# Nanobody substitutions at a DUF985 protein surface

This site on a DUF985 domain-containing protein from Collimonas posed a mixed chemical problem: a binder had to cover aromatic and aliphatic side chains while satisfying the polar groups and exposed backbone between them. The effects reported here, like the structures behind them, were computed with a structural model and remain plausible but untested.

Target: MIFYLLPAEAISSWHSLKDTREVFKQISGASLFIPKIDASGHWRSEEEASYENDVVIEKNKAAGFGDWFGAYPNGEYGLVTCECRGPFEFAKFKIATPENLSDFHRQNPERQHMIDKLAPKSS

Starting nanobody: QVQLQESGGGLVQAGGSLRLSCAASGSTSGINFMGWYRQAPGKEREQVAGIDRRDKTDYADSVKGRFTISRDNDTVYLQMNSLKPEDTAVYYCAAIVFGRYFPGLFTFYWGQGTQVTVSS

This is the structural model for those sequences.
């Protein structure tokens, strides 16, 4: 019995990207949910990365930052990949701040638990 | 989990220098990136400098040539030289940790921040 596969440790925190690409792919076990909040802070949708459907988040060179998104598994066990175009580049990612999270909460009162679930951790 | 502790902020005159430190503790073996962000009153938090596990660094254009990020094990430093009043902000340490059982997932951590004030 494995108790170390807790949902809170199996997430990607809210972030946005530009001039790059993330591909979420289910390899085995649980699929992956990718919720999205638009650039204005309003809930957009939730996609699912499954064996038959990769989820691609991509912004080209000319566009600014896109939707806010995160990820969490549909279940307690699984293996997923998150592939990025090229090496990690500091300037291509925007990590949600407490101010961003406050705005998300204000605009999406019915989504409080999901917003909190994917919040970056604070010390 | 990971805890981030910033230190080294303070008041300094324009042209002066400060060195910020961010010590990571806890389950730090999964940290793949650490960096510094800053937030001035009424502005969005902005990227300042970052360093990855291979010691590759990156800097915002506004600080290139004046700020240097470095790492010693699980502590990162930001050496800030030739400080200007526009560098006044709360500086936050950030870390990106790969998920243990879902290694394609990334958890982000913010520190509590340290105030840097540059007087003219």
């Amino acid at each position: 019995m494995i108790f170390y596969l807790l949902p809170a440790e199996a997430i990607s925190s809210w972030h946005s990207l530009k001039d790059t690409r993330e591909v979420f792919k289910q390899i085995s076990g649980a699929s992956l949910f990718i919720p999205k909040i638009d650039a204005s802070g309003h809930w957009r949708s939730e996609e699912e990365a499954s064996y038959e459907n990769d989820v691609v988040i991509e912004k080209n060179k000319a566009a600014g930052f896109g939707d806010w998104f995160g990820a969490y598994p549909n279940g307690e066990y699984g293996l997923v990949t998150c592939e990025c175009r090229g090496p990690f580049e500091f300037a291509k990612f925007k990590i949600a701040t407490p101010e961003n999270l406050s705005d998300f909460h204000r605009q999406n009162p019915e989504r409080q638990h999901m917003i909190d679930k994917l919040a970056p951790k604070s010390s | 989990q990971v805890q981030l502790q910033e230190s080294g902020g303070g008041l300094v005159q324009a042209g002066g220098s400060l060195r910020l430190s961010c010590a990571a503790s806890g389950s730090t073996s999964g940290i793949n990136f650490m960096g510094w962000y800053r937030q001035a009153p009424g502005k969005e938090r902005e990227q300042v400098a970052g360093i990855d596990r291979r010691d590759k660094t990156d800097y915002a254009d506004s600080v290139k040539g004046r700020f240097t990020i470095s790492r010693d094990n699980d502590t990162v430093y930001l050496q800030m030289n030739s400080l200007k009043p526009e560098d006044t902000a709360v500086y936050y340490c950030a870390a990106i940790v790969f998920g243990r059982y879902f290694p394609g997932l990334f958890t982000f951590y913010w520190g509590q921040g340290t105030q840097v004030t540059v007087s003219s």

Numbering is sequential along each chain rather than by an antibody scheme. All substitutions were in the binder, and each trial was built on and compared with the running best.

## Trial 1: F108W

In CDR3, F108 lay against target S13, H15, I95 and P120. Tryptophan here was expected to reduce affinity. It added contact with target W14, but binder F106 lost a hydrogen bond to target S12, suggesting that the larger ring disturbed the loop.

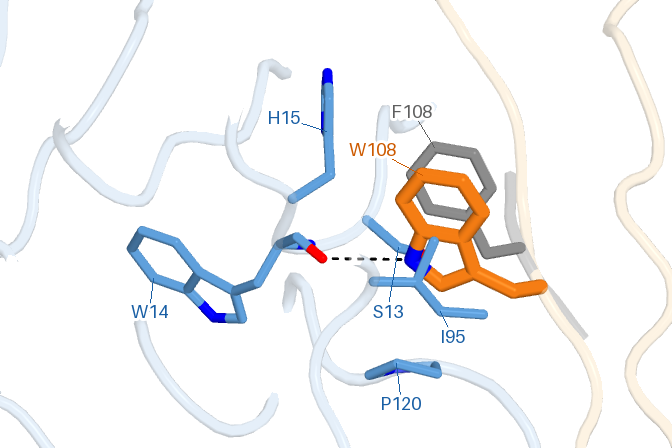
F108W beside target S13, H15 and I95, with the old side chain gray, the new one orange and target residues blue. Only one of the repeated predictions is pictured each time, with dashes for its possible hydrogen bonds; the text follows the consensus of the predictions, so the two can differ.

## Trial 2: Y101F

Y101, also in CDR3, rested on target Y4. Removing its hydroxyl was expected to leave affinity about the same, and the starting design stayed. Phenylalanine only grazed Y4, so that contact probably mattered little.

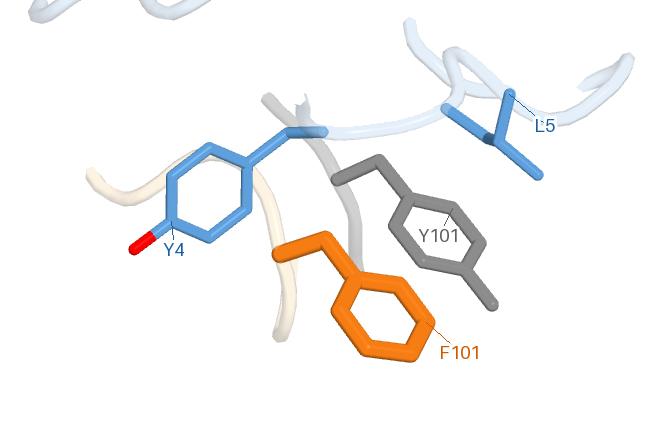
Y101F with target Y4 and L5.

## Trial 3: F106W+F108I

CDR3 residue F106 touched target C82 and hydrogen-bonded through its backbone to I11, S12 and S13, while F108 covered target I95 and its neighbors. The pair was expected to reduce affinity. W106 reached target H15 and F93 but lost the I11 and S12 bonds, and I108 missed H15. Either loss could have been responsible.

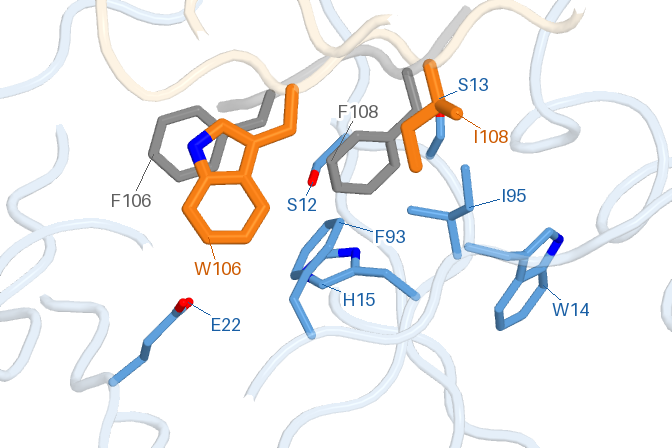
F106W+F108I with target S13, H15, F93 and I95.

## Trial 4: F33L+D58V+F108Q

F33 in CDR1 met target F88 and F90, D58 in CDR2 touched F90, and F108 sat on target I95 and P120. A large reduction in affinity was expected. No reliable pose emerged, though removing two interface rings was a plausible cause.

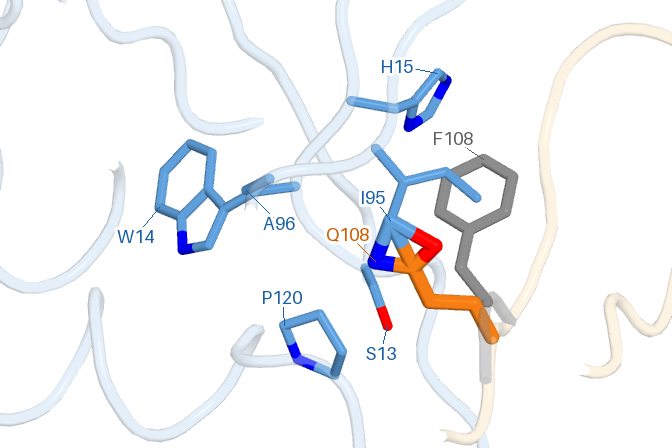
F108Q with target H15, I95 and P120.

## Trial 5: D58G+L105V+F108M

Besides D58 and F108, this trial replaced CDR3 residue L105, which contacted target A10, I11 and L32. These substitutions were expected to reduce affinity sharply. G58 hardly reached target F90, V105 moved to L6, and M108 lost S13 and H15. Binder F106 also lost two backbone hydrogen bonds, suggesting a loosened loop.

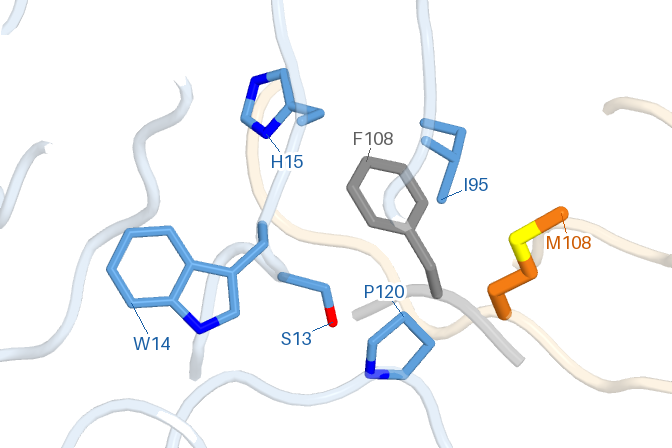
F108M with target S13, H15, I95 and P120.

## Trial 6: Y101R

Arginine replaced the tyrosine resting on target Y4. Expected affinity was essentially unchanged, and the substitution was not kept. R101 lay against target Y4 and Y77, and the position appeared to tolerate quite different chemistry.

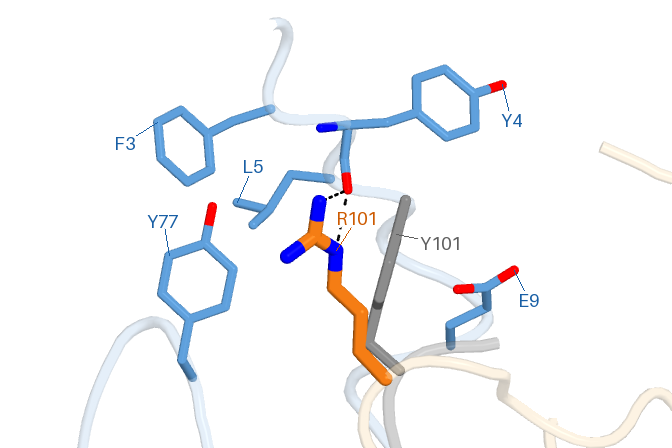
Y101R with target Y4, E9 and Y77.

## Trial 7: Y101H+F106Y

Y101 touched target Y4, and the F106 ring touched target C82. Together the substitutions were expected to enhance affinity, and they entered the running best. Y106 kept its backbone bonds, met target H15 and gained a hydrogen bond to E22, whose carboxylate suits a hydroxyl. H101 merely brushed target G78. Y106 was thus the likelier contributor, though it was not tested alone.

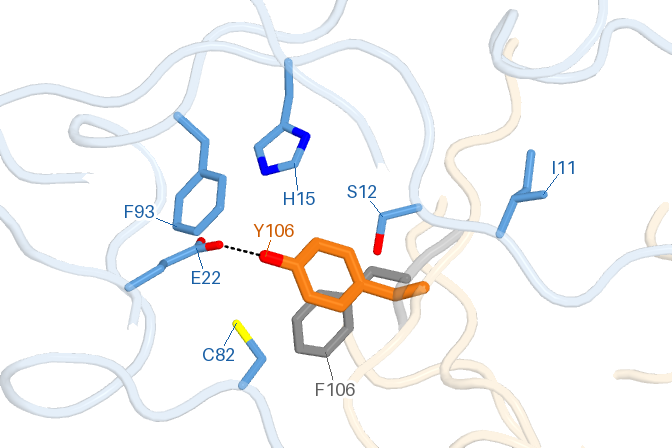
F106Y with target S12, H15 and E22.

## Trial 8: F108Y

F108 now contacted target S13, H15, F93, I95 and P120. Adding a hydroxyl was expected to enhance affinity, and Y108 was carried forward. The pose shifted, and tyrosine hydrogen-bonded to the backbone of target W14 and A96 while still covering I95 and P120. It probably satisfied polar groups that phenylalanine could not, without the bulk of tryptophan.

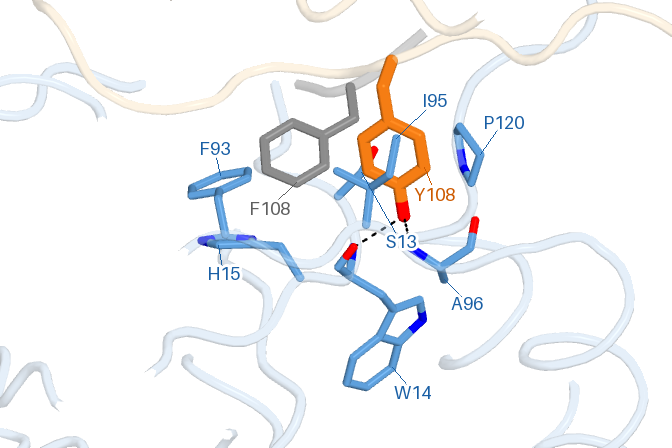
F108Y with target W14, I95, A96 and P120.

## Trial 9: F33D+T107I

F33 lay on target F88 and F90, and T107 in CDR3 hydrogen-bonded to target S13. The expected result was a steep reduction in affinity, with no dependable pose. Placing a charge against aromatic rings and removing a hydroxyl were both possible causes.

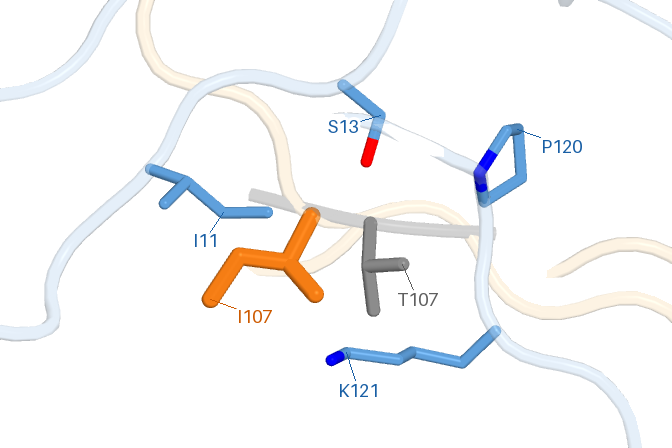
T107I with target I11, S13 and K121.

## Trial 10: F98R+Y108F+Y109D

Within CDR3, F98 touched target F88, Y108 bonded to target W14 and A96, and Y109 met target S123. This set was expected to reduce affinity greatly. In a shifted pose, R98 had no stable contact, F108 lacked the two tyrosine bonds, and D109 only skimmed target K121. Reversing trial 8 probably explained part of the loss.

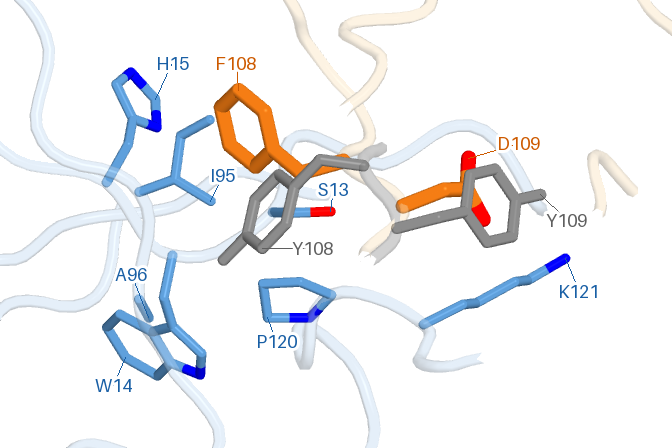
Y108F+Y109D with target W14, A96 and K121.

## Trial 11: D58Y+G99D+F102G

D58 touched target F90. In CDR3, G99 had no steady partner and F102 contacted target Y4 and L5. The combination was expected to enhance affinity and became the running best. Y58 lay on target F90, D99 reached I2, and the G102 backbone hydrogen-bonded to Y4. An aromatic partner may have suited F90 better, and glycine may have let the loop settle, but no substitution was isolated.

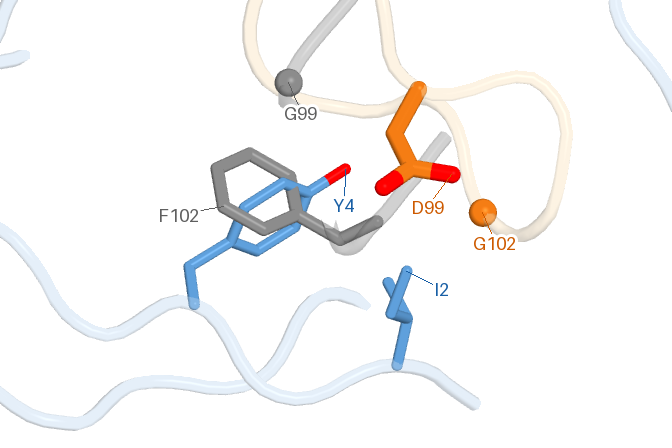
G99D+F102G with target I2 and Y4, the old binder laid onto the new pose.

## Trial 12: G104K+Y106E+Y109W

G104 in CDR3 lay loosely near target Y4, E22 and F24, Y106 now contacted target H15, F88 and F93, and Y109 met target K121. Much reduced affinity was expected. K104 touched target Y4 and W109 kept K121, but E106 lost all three ring contacts. Glutamate probably suited this aromatic patch poorly, particularly near target E22.

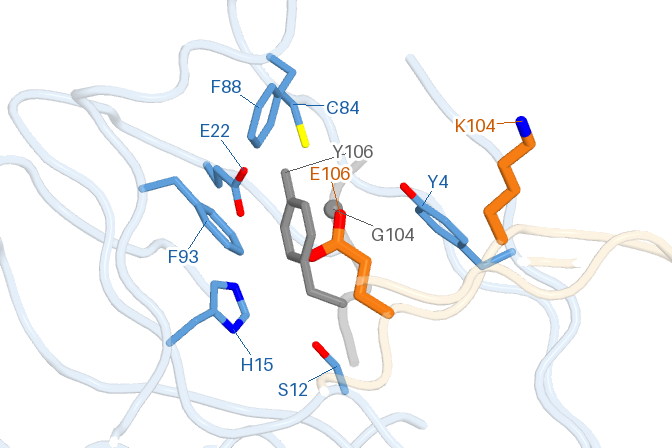
G104K+Y106E with target Y4, H15, E22 and F93.

## Trial 13: F33Y+Y58H

Both original residues touched target F90, and F33 also met F88. The substitutions were expected to reduce affinity. Y33 kept both contacts, whereas H58 scarcely reached F90, and binder Q47 lost its bond to the F90 backbone. Poorer coverage of F90 was a likely reason.

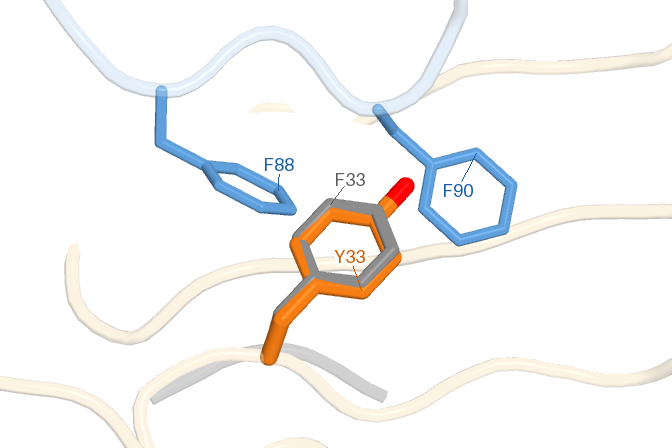
F33Y with target F88 and F90.

## Trial 14: G50L

G50 in CDR2 made only glancing contact with target F90. Leucine was expected to reduce affinity substantially. Although L50 pressed against F90, binder Y37 and Q47 lost interactions with that residue, and binder R45 lost its salt bridge to target E99. The added bulk apparently displaced the framework.

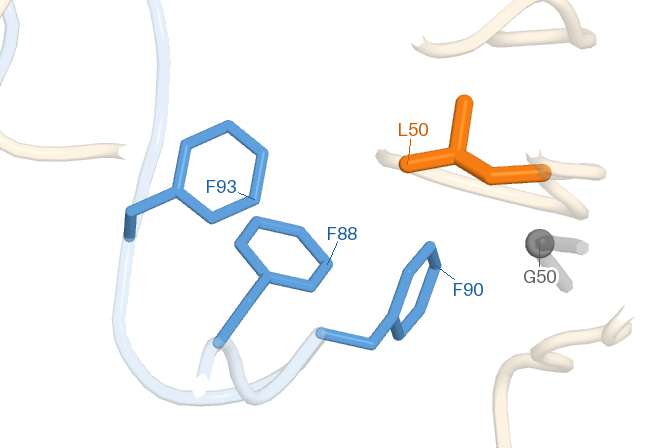
G50L with target F88, F90 and F93.

## Trial 15: D99S+Y108D+Y109P

D99 touched target I2, Y108 bridged target W14 and A96, and Y109 lay on target K121. Affinity was expected to be greatly reduced, and no pose could be trusted. Losing the ring at 108 or constraining the backbone with proline might have contributed.

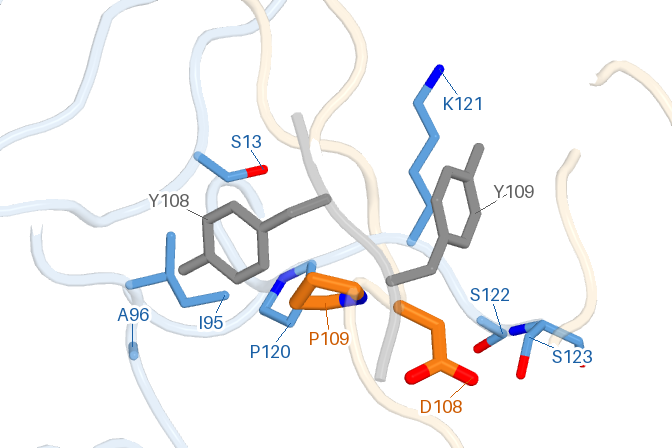
Y108D+Y109P with target I95, P120 and K121, the variant laid onto the earlier design's pose.

## Trial 16: I96T+Y106R+Y108R

I96 in CDR3 contacted target F93, Y106 met target H15, F88 and F93, and Y108 covered target I95 and P120. A severe reduction in affinity was expected. The pose was uncertain, but two positive charges seemed poor replacements for rings on largely nonpolar surface.

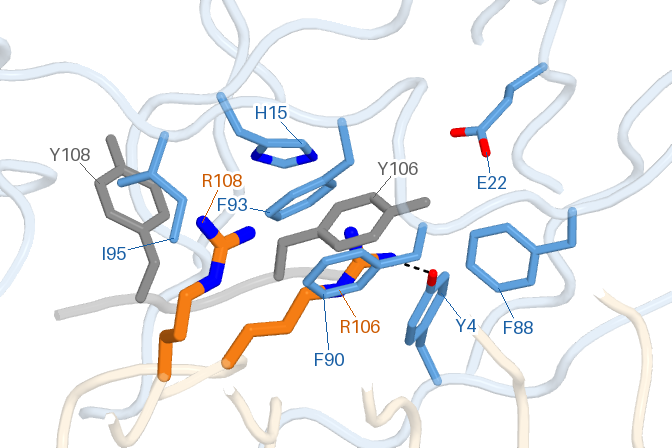
Y106R+Y108R with target H15, F88, F93 and I95.

## Trial 17: F98W+T107V

F98 rested on target F88, and T107 on target I11. The pair was expected to reduce affinity and was not kept. Both new residues retained those partners, so the contacts offered no explanation.

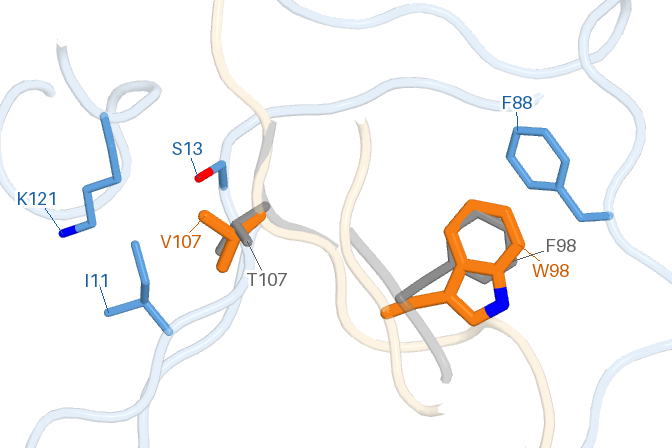
F98W+T107V with target I11, S13 and F88.

## What the predictions favored

The best design came from trial 11 and carried D58Y+G99D+Y101H+F102G+F106Y+F108Y. It had a confidently modelled interface and was expected to bind far more strongly than the starting nanobody.

Final nanobody: QVQLQESGGGLVQAGGSLRLSCAASGSTSGINFMGWYRQAPGKEREQVAGIDRRDKTYYADSVKGRFTISRDNDTVYLQMNSLKPEDTAVYYCAAIVFDRHGPGLYTYYWGQGTQVTVSS

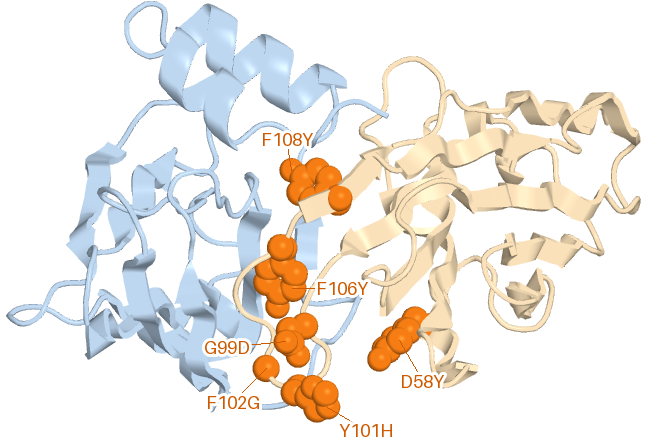
The final complex, with the target pale blue, the binder pale orange and side chains that differ from the start as orange spheres.

The predictions favored tyrosines at binder positions 106 and 108. Y108 had the clearest support, combining a ring over target I95 and P120 with hydrogen bonds to the target backbone. Y106 covered target H15, F88 and F93 while its backbone held S12 and S13, although its E22 bond did not persist.

Target F88, F90 and F93 were best met by the binder's nonpolar and aromatic F33, Y58, I96 and F98, with glycine leaving room at position 50. Framework residues Y37, Q47 and W110 completed the surface, and R45 paired with target E99. Binder position 101 was tolerant, and the favored loop had glycine at 102.

The predictions argued against extra bulk at binder positions 50 and 108. Charged replacements for the rings at 33, 98, 106 and 108 also appeared only in designs expected to bind much more weakly, though always alongside other substitutions.